Editing a nanobody against ribosomal protein bS20

The target is bS20, a protein of the small ribosomal subunit, here from Erysipelotrichaceae. The site is mostly helical and mixes charged, polar and hydrophobic side chains. The binder is a 121-residue nanobody, numbered sequentially along its chain rather than by an antibody scheme. Every structure, and every gain, loss or tie described here, is a computational estimate rather than a measurement.

Target sequence: MAIIASNAKRTKTNRKSEAANKSQRSSLKTSLRSFNSAIESGDKEKAEILFNQSNSLLDKSITSNIHHKNYVARKKSDLSLKLNSLK

Starting nanobody, the first running best: QVQLQESGGGLVQAGGSLRLSCAASGRFSRILLMGWYRQAPGKERELVATIIGGIIISYADSVRGRFTIARDNAKNTVYLQMNSLNPEDTAVYYCNADVEGIDDGRVYNYWGQGTQVTVSS

Predicted complex (target, then binder):
């Protein structure tokens, strides 16, 4: 009884965690694509908002074990360079 | 290839509310971002709110707490609920979207024609 209930709880929790991580990865990818589009079109206000959103999503990706901190650091540097190019 | 159709603008008294809608139609793979900009007479167009993937939301400081953006992914429609309106909110409001093209996977940006919001004192 307890073993069966525990296994069912773990399976349900694993599926919820997997769905949340997929949503986080999709949101980060989308934010980065829209940021690059704003850079290409010269929309500084949009690029600044997407820069902040993308940095936040990148930081959350470390906590959620989606990305390693070194990847996030490189990406943040890339975003900063692109945003500065709009000056 | 993609059209954005705004609706819901009009004249409203200060303190009142309006709800703007913007429906996307045409040929595209998916919509990455939808948002609202506004332009008051004699001023530059400014970003009001964005929504990415239906869940990640940002607002300009001037509208935070009063405006709410939401998206209906099934209808490819974005909404802007505007509460506690004041005369400084008077502007033409434009819908904007980043859209993934079907054939090339590139991101294209589209604008609506705008809808007038006038807030009387």
């Amino acid at each position: 009884m307890a073993i069966i209930a525990s296994n069912a709880k773990r399976t349900k929790t694993n599926r919820k965690s997997e769905a949340a991580n997929k949503s986080q990865r999709s949101s980060l990818k989308t934010s980065l694509r829209s940021f690059n589009s704003a850079i290409e079109s010269g929309d500084k206000e949009k690029a600044e908002i997407l820069f902040n959103q993308s940095n936040s999503l990148l930081d959350k990706s470390i906590t959620s074990n989606i990305h390693h901190k070194n990847y996030v650091a490189r990406k943040k540097s890339d975003l900063s360079l692109k945003l500065n190019s709009l000056k | 290839q993609v059209q954005l159709q705004e609706s819901g603008g009009g004249l409203v008294q200060a303190g009142g509310s309006l709800r703007l809608s913007c429906a996307a139609s045409g040929r595209f793979s998916r919509i990455l971002l939808m948002g609202w900009y506004r332009q008051a007479p004699g001023k530059e167009r400014e970003l009001v709110a964005t929504i990415i993937g239906g869940i990640i939301i940002s607002y300009a400081d001037s509208v935070r707490g009063r405006f709410t953006i939401a998206r209906d992914n099934a209808k490819n429609t974005v909404y802007l609920q505007m509460n506690s309106l004041n005369p400084e909110d008077t502007a033409v409001y434009y819908c904007n979207a980043d859209v993934e093209g079907i054939d090339d996977g590139r991101v294209y940006n589209y604008w609506g024609q705008g809808t007038q919001v006038t807030v009387s004192s």

On the target, one helical stretch presents Ser27, Thr30, Arg33, Ser34 and Ser37. A loop carrying Asp43 leads to another, with Glu45, Lys46, Ile49, Leu50, Gln53 and Leu57. The nanobody meets them with its three binding loops, CDR1 to CDR3, and part of its framework.

1. The binder's Arg106, in CDR3, has no steady contact with the target. What does reversing its charge with R106D do? Result: predicted affinity falls. Asp106 finds no partner either, and the hydrogen bond from the binder's Asn96 to the target's Lys46 disappears. Any effect is probably indirect, and the running best stands.

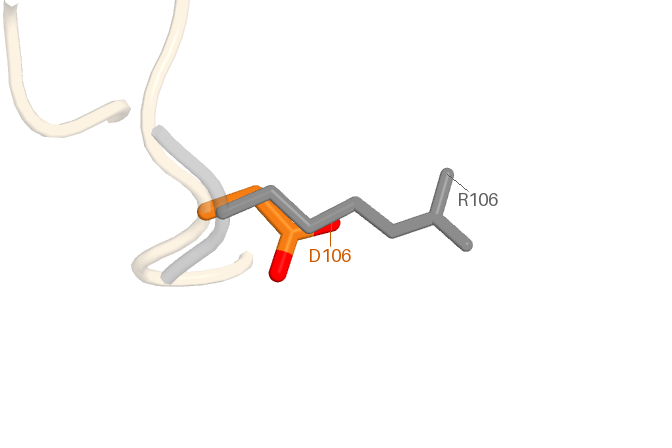
R106D, with no target residue near enough to draw; close-ups show the old side chain in gray, the new in orange and target residues in blue. Throughout, dashed lines are the polar contacts of just the one model drawn; some don't hold up in repeat predictions, and the text doesn't count them.

2. In CDR3, Gly105 hydrogen-bonds through its backbone to the target's Arg33, while Arg106 has no stable partner. How do G105D and R106D fare together? Result: the variant is predicted to bind worse and is set aside. It has no reliable pose, so there are no contacts to explain the loss or to divide it between the edits.

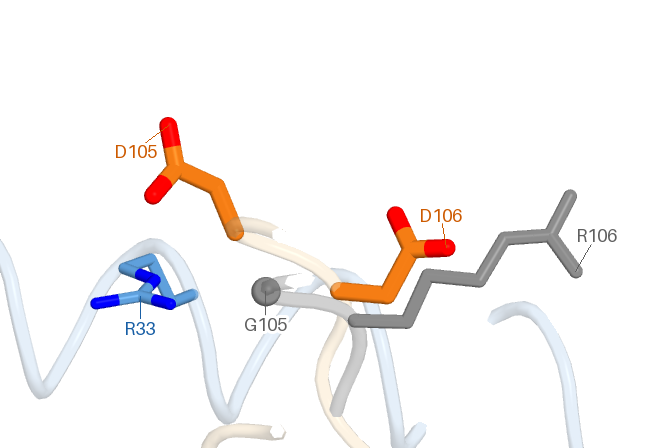
G105D and R106D, with the target's Arg33.

3. Asn109 in CDR3 only grazes the target's Lys46. What happens when N109D places a negative charge there? Result: predicted affinity decreases sharply, and the edit is dropped. The complex cannot be modelled with confidence, leaving the cause unknown. A nearby lysine is evidently no guarantee that an acid will help.

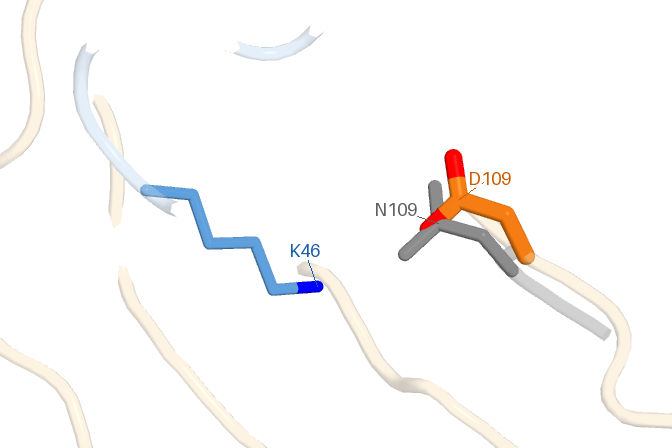
N109D laid onto the earlier design's pose, with the target's Lys46.

4. Ser58 in CDR2 lies at the edge of contact with the target's Ile49 and Gln53. How does the much larger side chain of S58F affect the design? Result: predicted affinity rises. Phe58 packs against Ile49, probably covering a hydrophobic surface that the small, polar serine leaves exposed. This variant becomes the running best.

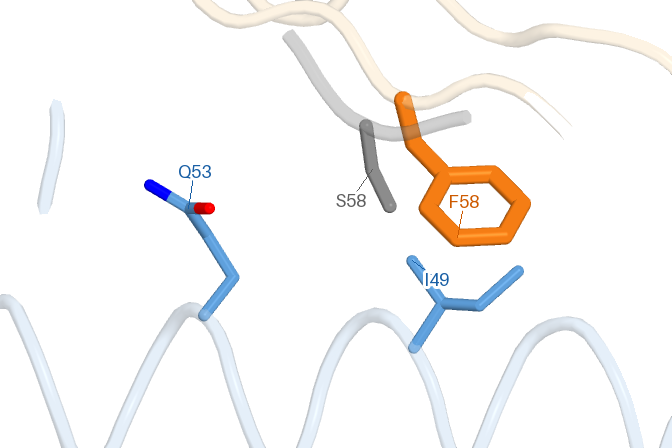
S58F, with the target's Ile49 and Gln53.

5. With Phe58 in place, the binder's Arg106 still makes no lasting target contact. What does R106D do in this setting? Result: predicted affinity is about unchanged, so the running best stays. Asp106 again has no partner, and the binder's Ile56 loses its packing on the target's Gln53. The contacts do not explain the difference from round 1, but neither round shows a benefit from this acid.

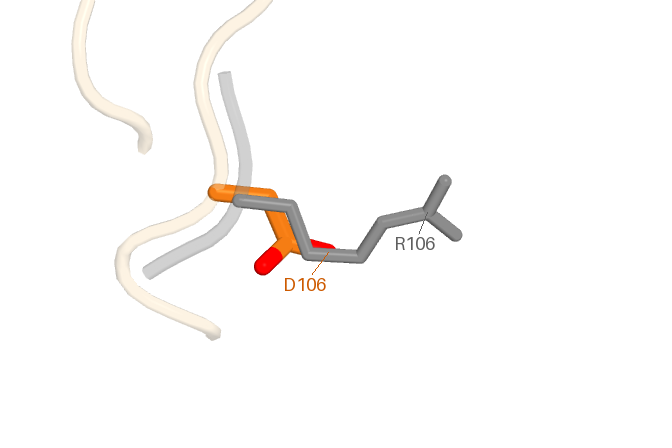
R106D, with no target residue within drawing range.

6. The binder's Phe58 rests on the target's Ile49. What follows from F58L, which trades the ring for a branched hydrophobic side chain? Result: the variant is a poorer predicted binder, and Phe58 stays. Leu58 packs on the target's Gln53 instead of Ile49. The binder's Leu32 also leaves the target's Arg33, and its Tyr37 loses a hydrogen bond to the target's Asp43. Shape and reach seem to matter here, beyond hydrophobicity alone.

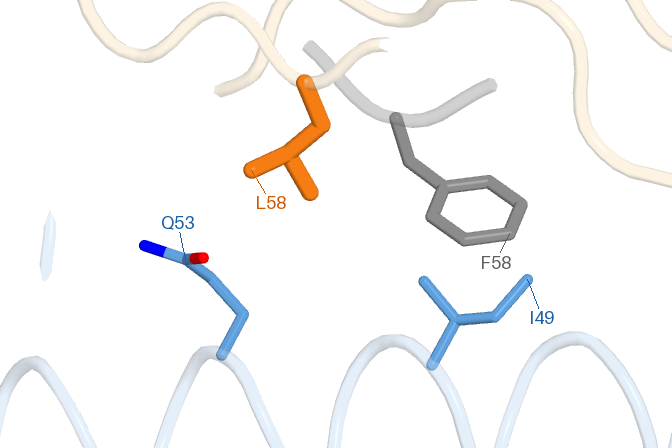
F58L, with the target's Ile49 and Gln53.

7. Ile55 in CDR2 brushes the target's Ser27, and the backbone of Gly105 in CDR3 bonds to the target's Arg33. How does the design respond to I55D with G105D? Result: predicted affinity increases, and both edits enter the running best. Asp55 makes no steady contact, Asp105 keeps the backbone bond, and framework Leu47 gains packing on the target's Lys46. Added negative charge may suit this lysine- and arginine-rich target, but no new salt bridge appears, and neither edit can be credited alone.

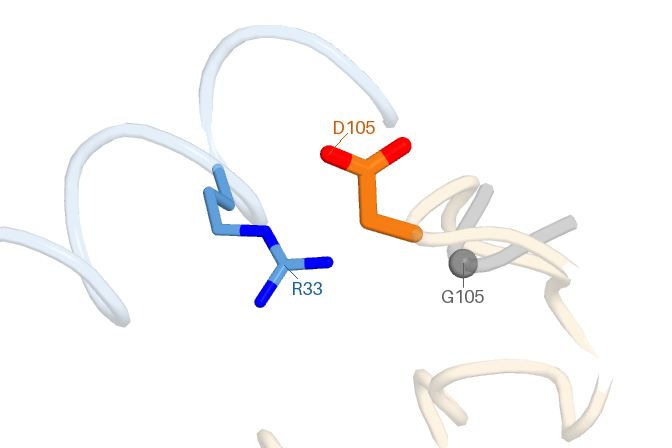
G105D, with the target's Arg33.

8. Thr50 in CDR2 barely reaches the target's Gln53, and Asn96 in CDR3 now only skims the target's Lys46. What comes of T50N with N96W? Result: the variant is predicted to bind much worse and is discarded. Asn50 hydrogen-bonds to Gln53 and Trp96 packs on Lys46, but the pose shifts. Despite further new contacts, including a salt bridge from framework Arg45 to the target's Glu45, the binder's Leu32 loses the target's Arg33 and its Leu33 loses Lys46 and Leu50. The bulky tryptophan may displace CDR1, though the edits are not tested separately.

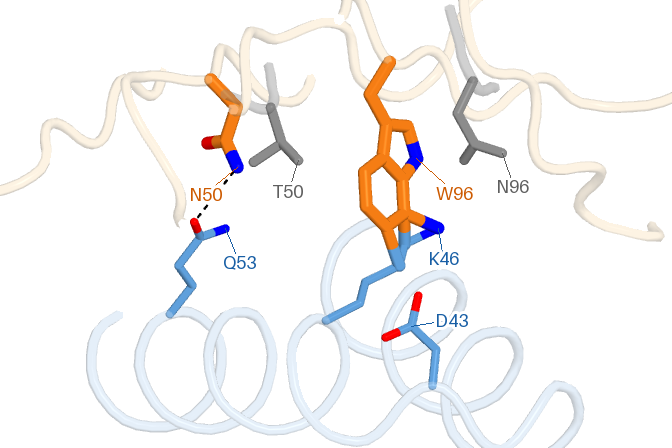
N96W and T50N, with the target's Asp43, Lys46 and Gln53.

9. Leu32 in CDR1 lies against the target's Thr30 and Arg33. What is the effect of a small polar residue there, L32S? Result: predicted affinity falls steeply, so Leu32 is retained. Ser32 still touches Thr30 but not Arg33, and the binder's Leu47 comes away from the target's Lys46. Arginine has a hydrocarbon stem beneath its charged tip, which leucine can probably cover and serine cannot.

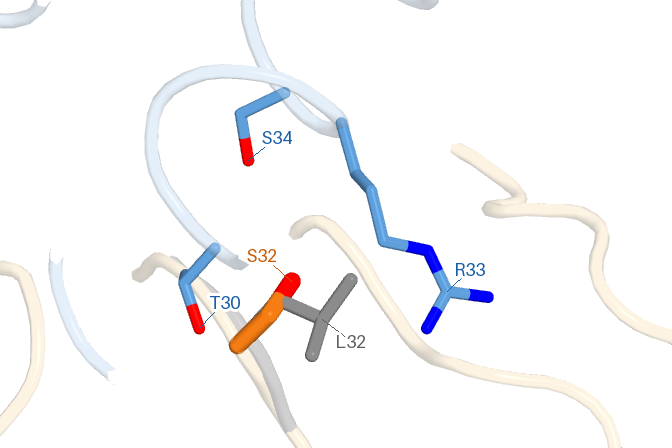
L32S, with the target's Thr30, Arg33 and Ser34.

10. The binder's Phe58 still packs on the target's Ile49. How does F58L fare now that Asp55 and Asp105 are present? Result: it is a far poorer predicted binder and is not kept. Leu58 again settles on the target's Gln53, and the same Leu32 and Tyr37 contacts vanish as in round 6, along with the binder's Leu47 packing on the target's Glu45. New contacts, among them a salt bridge from framework Arg45 to the target's Asp43, do not compensate. The repeat suggests that the ring helps seat the wider interface.

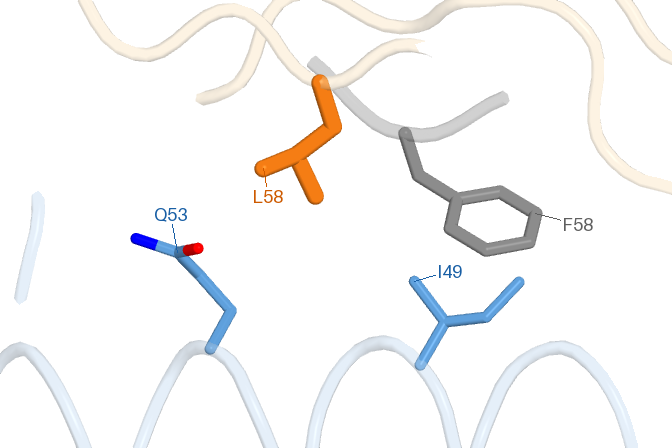
F58L in the design carrying Asp55 and Asp105, with the target's Ile49 and Gln53.

11. Ile56 in CDR2 packs on the target's Ser27 and Leu57, while the backbone of Asp105 in CDR3 bonds to the target's Arg33. Where do I56E and D105E take the design? Result: predicted affinity decreases greatly, and neither edit is carried forward. Glu105 preserves the backbone bond, and Glu56 keeps Leu57 but loses Ser27. A charge against hydrophobic Leu57 is a plausible cost, although a share from D105E cannot be excluded.

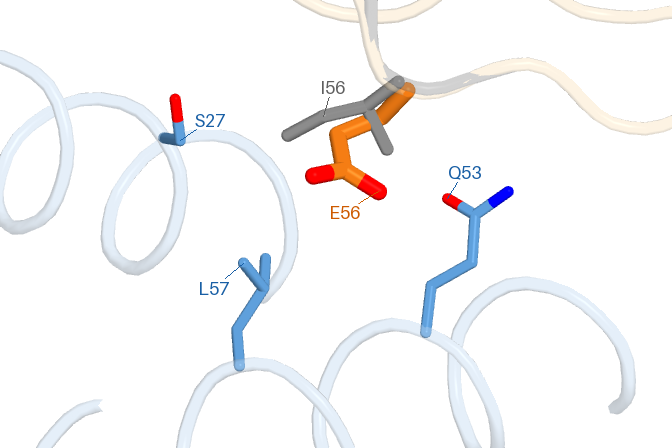
I56E, with the target's Ser27, Gln53 and Leu57.

12. Starting again from the binder's Ile56, against the target's Ser27 and Leu57, what does the isomer swap I56L do? Result: predicted affinity holds roughly level, and Ile56 remains. Leu56 packs on the target's Gln53 instead, and the binder's Asn96 regains its hydrogen bond to the target's Lys46. This position seems to allow some freedom of shape between similarly sized hydrophobic residues.

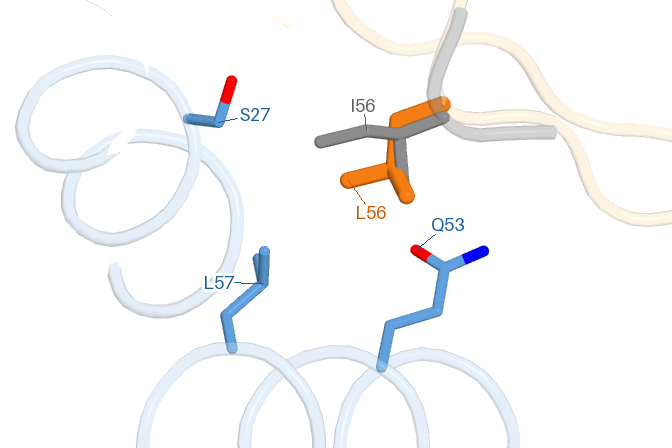
I56L, with the target's Ser27, Gln53 and Leu57.

13. Asp98 in CDR3 hydrogen-bonds to the target's Ser34 and forms a salt bridge with its Lys46. What happens with an aromatic ring there, D98F? Result: the design is predicted to bind far worse, and Asp98 stays. Phe98 packs on the target's Ser34, Ser37, Ala38 and Lys46, and neighbouring contacts rearrange, with the binder's Leu32 losing Arg33 and its Ile52 losing Thr30. The ring cannot replace the polar bonds, so it probably covers hydroxyl and amino groups without satisfying them.

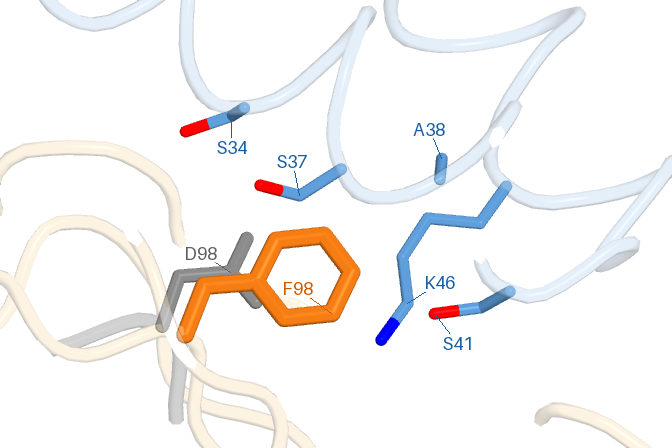
D98F, with the target's Ser34, Ser37, Ala38 and Lys46.

14. Arg30 in CDR1 sits near the target's Lys29 and Arg33, which share its positive charge, and the binder's Phe58 covers the target's Ile49. What is the net effect of R30N with F58L? Result: predicted affinity falls a long way, and both edits are dropped. Asn30 has no steady contact, and Leu58 again moves to the target's Gln53. The binder's Asp55 gains hydrogen bonds to the target's Ser23 and Ser27, but its Leu33, Tyr37 and Leu47 all lose contacts. F58L alone causes a large predicted loss in round 10, so the value of removing the like charge remains unknown.

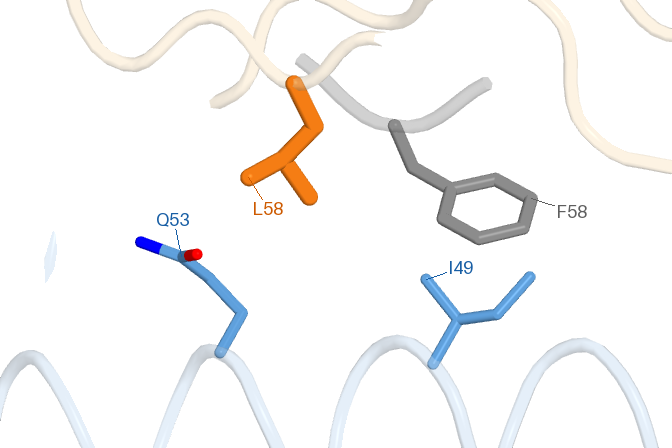
F58L, with the target's Ile49 and Gln53.

15. What does F58Y do, adding a hydroxyl to the binder's Phe58 ring where it meets the target's Ile49? Result: the variant is predicted to bind about equally well, and Phe58 is kept. Tyr58 packs on Ile49 too, and its hydroxyl gains no bond to the target. The aromatic ring, shared by both and absent from serine and leucine, appears to be the useful feature.

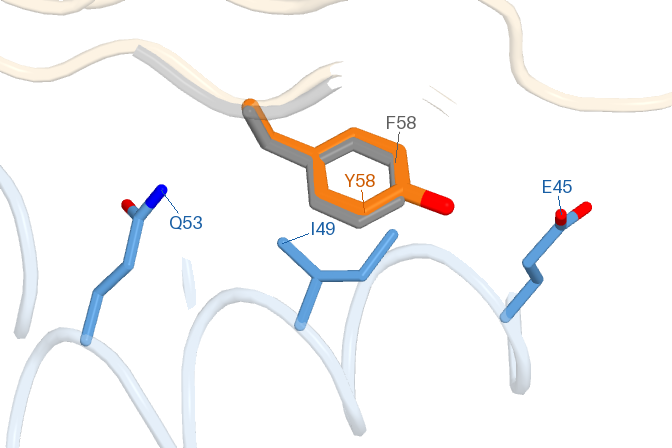
F58Y, with the target's Glu45, Ile49 and Gln53.

16. The binder's Leu32 contacts the target's Thr30 and Arg33. How does L32N fare, with a polar side chain of similar size? Result: predicted affinity decreases, leaving the running best in place. Asn32 holds Thr30 but loses Arg33, while the binder's Arg30 moves away from Arg33 and hydrogen-bonds to Thr30. The predicted loss is milder than with serine, perhaps because asparagine fills more space, but both point to a preference for hydrophobic packing.

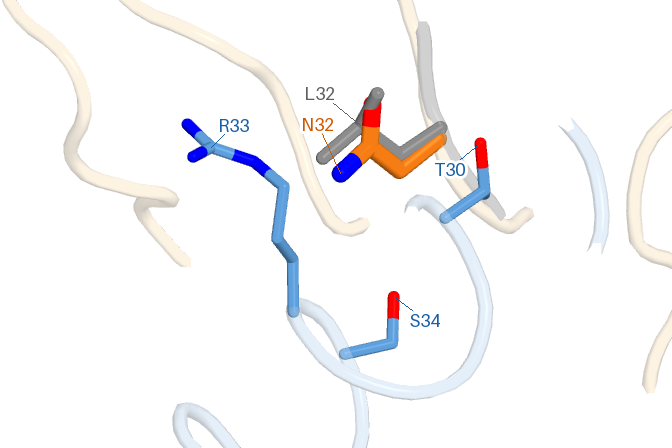
L32N, with the target's Thr30, Arg33 and Ser34.

17. Glu100 in CDR3 packs on the target's Arg33 and forms a salt bridge with it. What does removing the charge with E100Q do? Result: predicted affinity hardly moves, and Glu100 stays. Gln100 keeps the packing and hydrogen-bonds to Arg33. Reach and a polar tip appear sufficient, without a full charge.

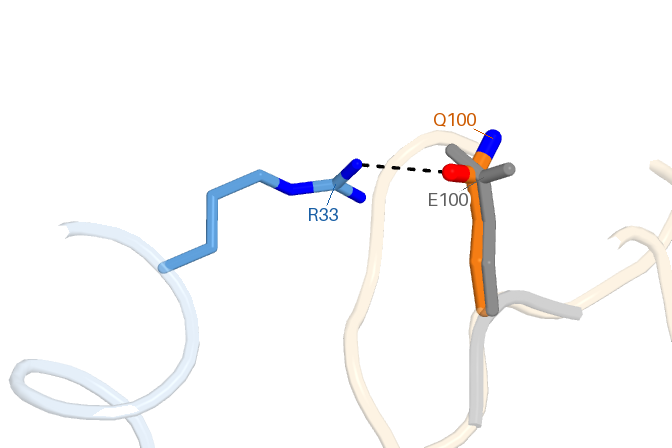
E100Q, with the target's Arg33.

18. The binder's Phe58 packs on the target's Ile49, and its Asp98 bonds to the target's Ser34 and Lys46. How do F58Y and D98N perform together? Result: predicted affinity is essentially the same, so neither is adopted. Tyr58 stays on Ile49, and Asn98 hydrogen-bonds to the target's Ser34, Ser37 and Lys46. The binder's Asn96 also bonds to Lys46, while its Leu32 loses Arg33. Since F58Y alone is neutral, D98N seems tolerated, with hydrogen bonds standing in for the salt bridge.

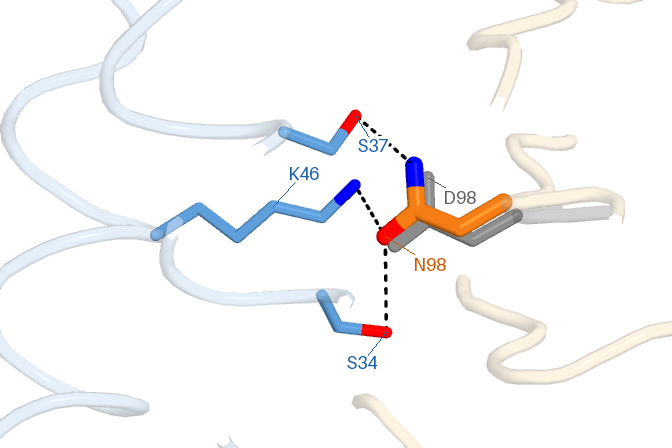
D98N, with the target's Ser34, Ser37 and Lys46.

The best design overall is that of round 7, carrying I55D, S58F and G105D. It is predicted to bind far better than the starting nanobody, and its interface is modelled with confidence.

Final sequence: QVQLQESGGGLVQAGGSLRLSCAASGRFSRILLMGWYRQAPGKERELVATIIGGDIIFYADSVRGRFTIARDNAKNTVYLQMNSLNPEDTAVYYCNADVEGIDDDRVYNYWGQGTQVTVSS

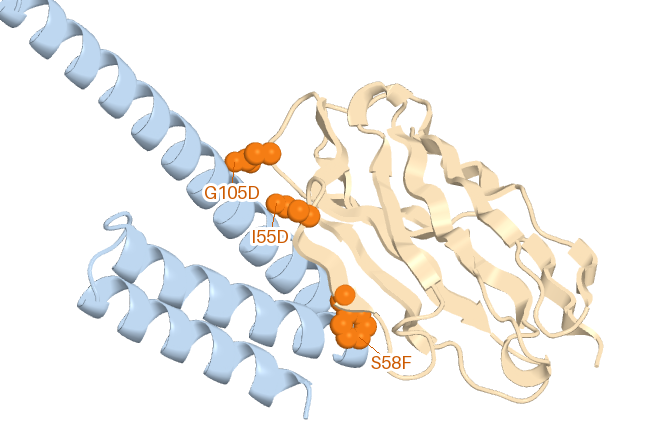
The final complex, with the target in pale blue, the binder in pale orange and the side chains that differ from the start as orange spheres.

For this target, the predictions favor hydrophobic packing alongside well-placed polar groups. Binder position 58 does best with an aromatic ring, Phe or Tyr, on the target's Ile49. Position 32 prefers leucine against Thr30 and Arg33, and position 56 accepts Ile or Leu. Position 98 suits a compact hydrogen-bonding residue, Asp or probably Asn, facing Ser34 and Lys46, while position 100 takes Glu or Gln beside Arg33. Aspartates at 55 and 105 are favored as a pair, for reasons the contacts leave open.

The binder's Leu33, Tyr37, Leu47, Ile52 and Val107 also carry the modelled interface, but are never edited. The predictions argue against leucine at 58, serine or asparagine at 32, phenylalanine at 98 and aspartate at 109, as well as T50N with N96W and I56E with D105E. Aspartate at 106 brings no predicted gain. Across the rounds, they favor adding a contact while preserving the existing fit over gaining new contacts at its expense.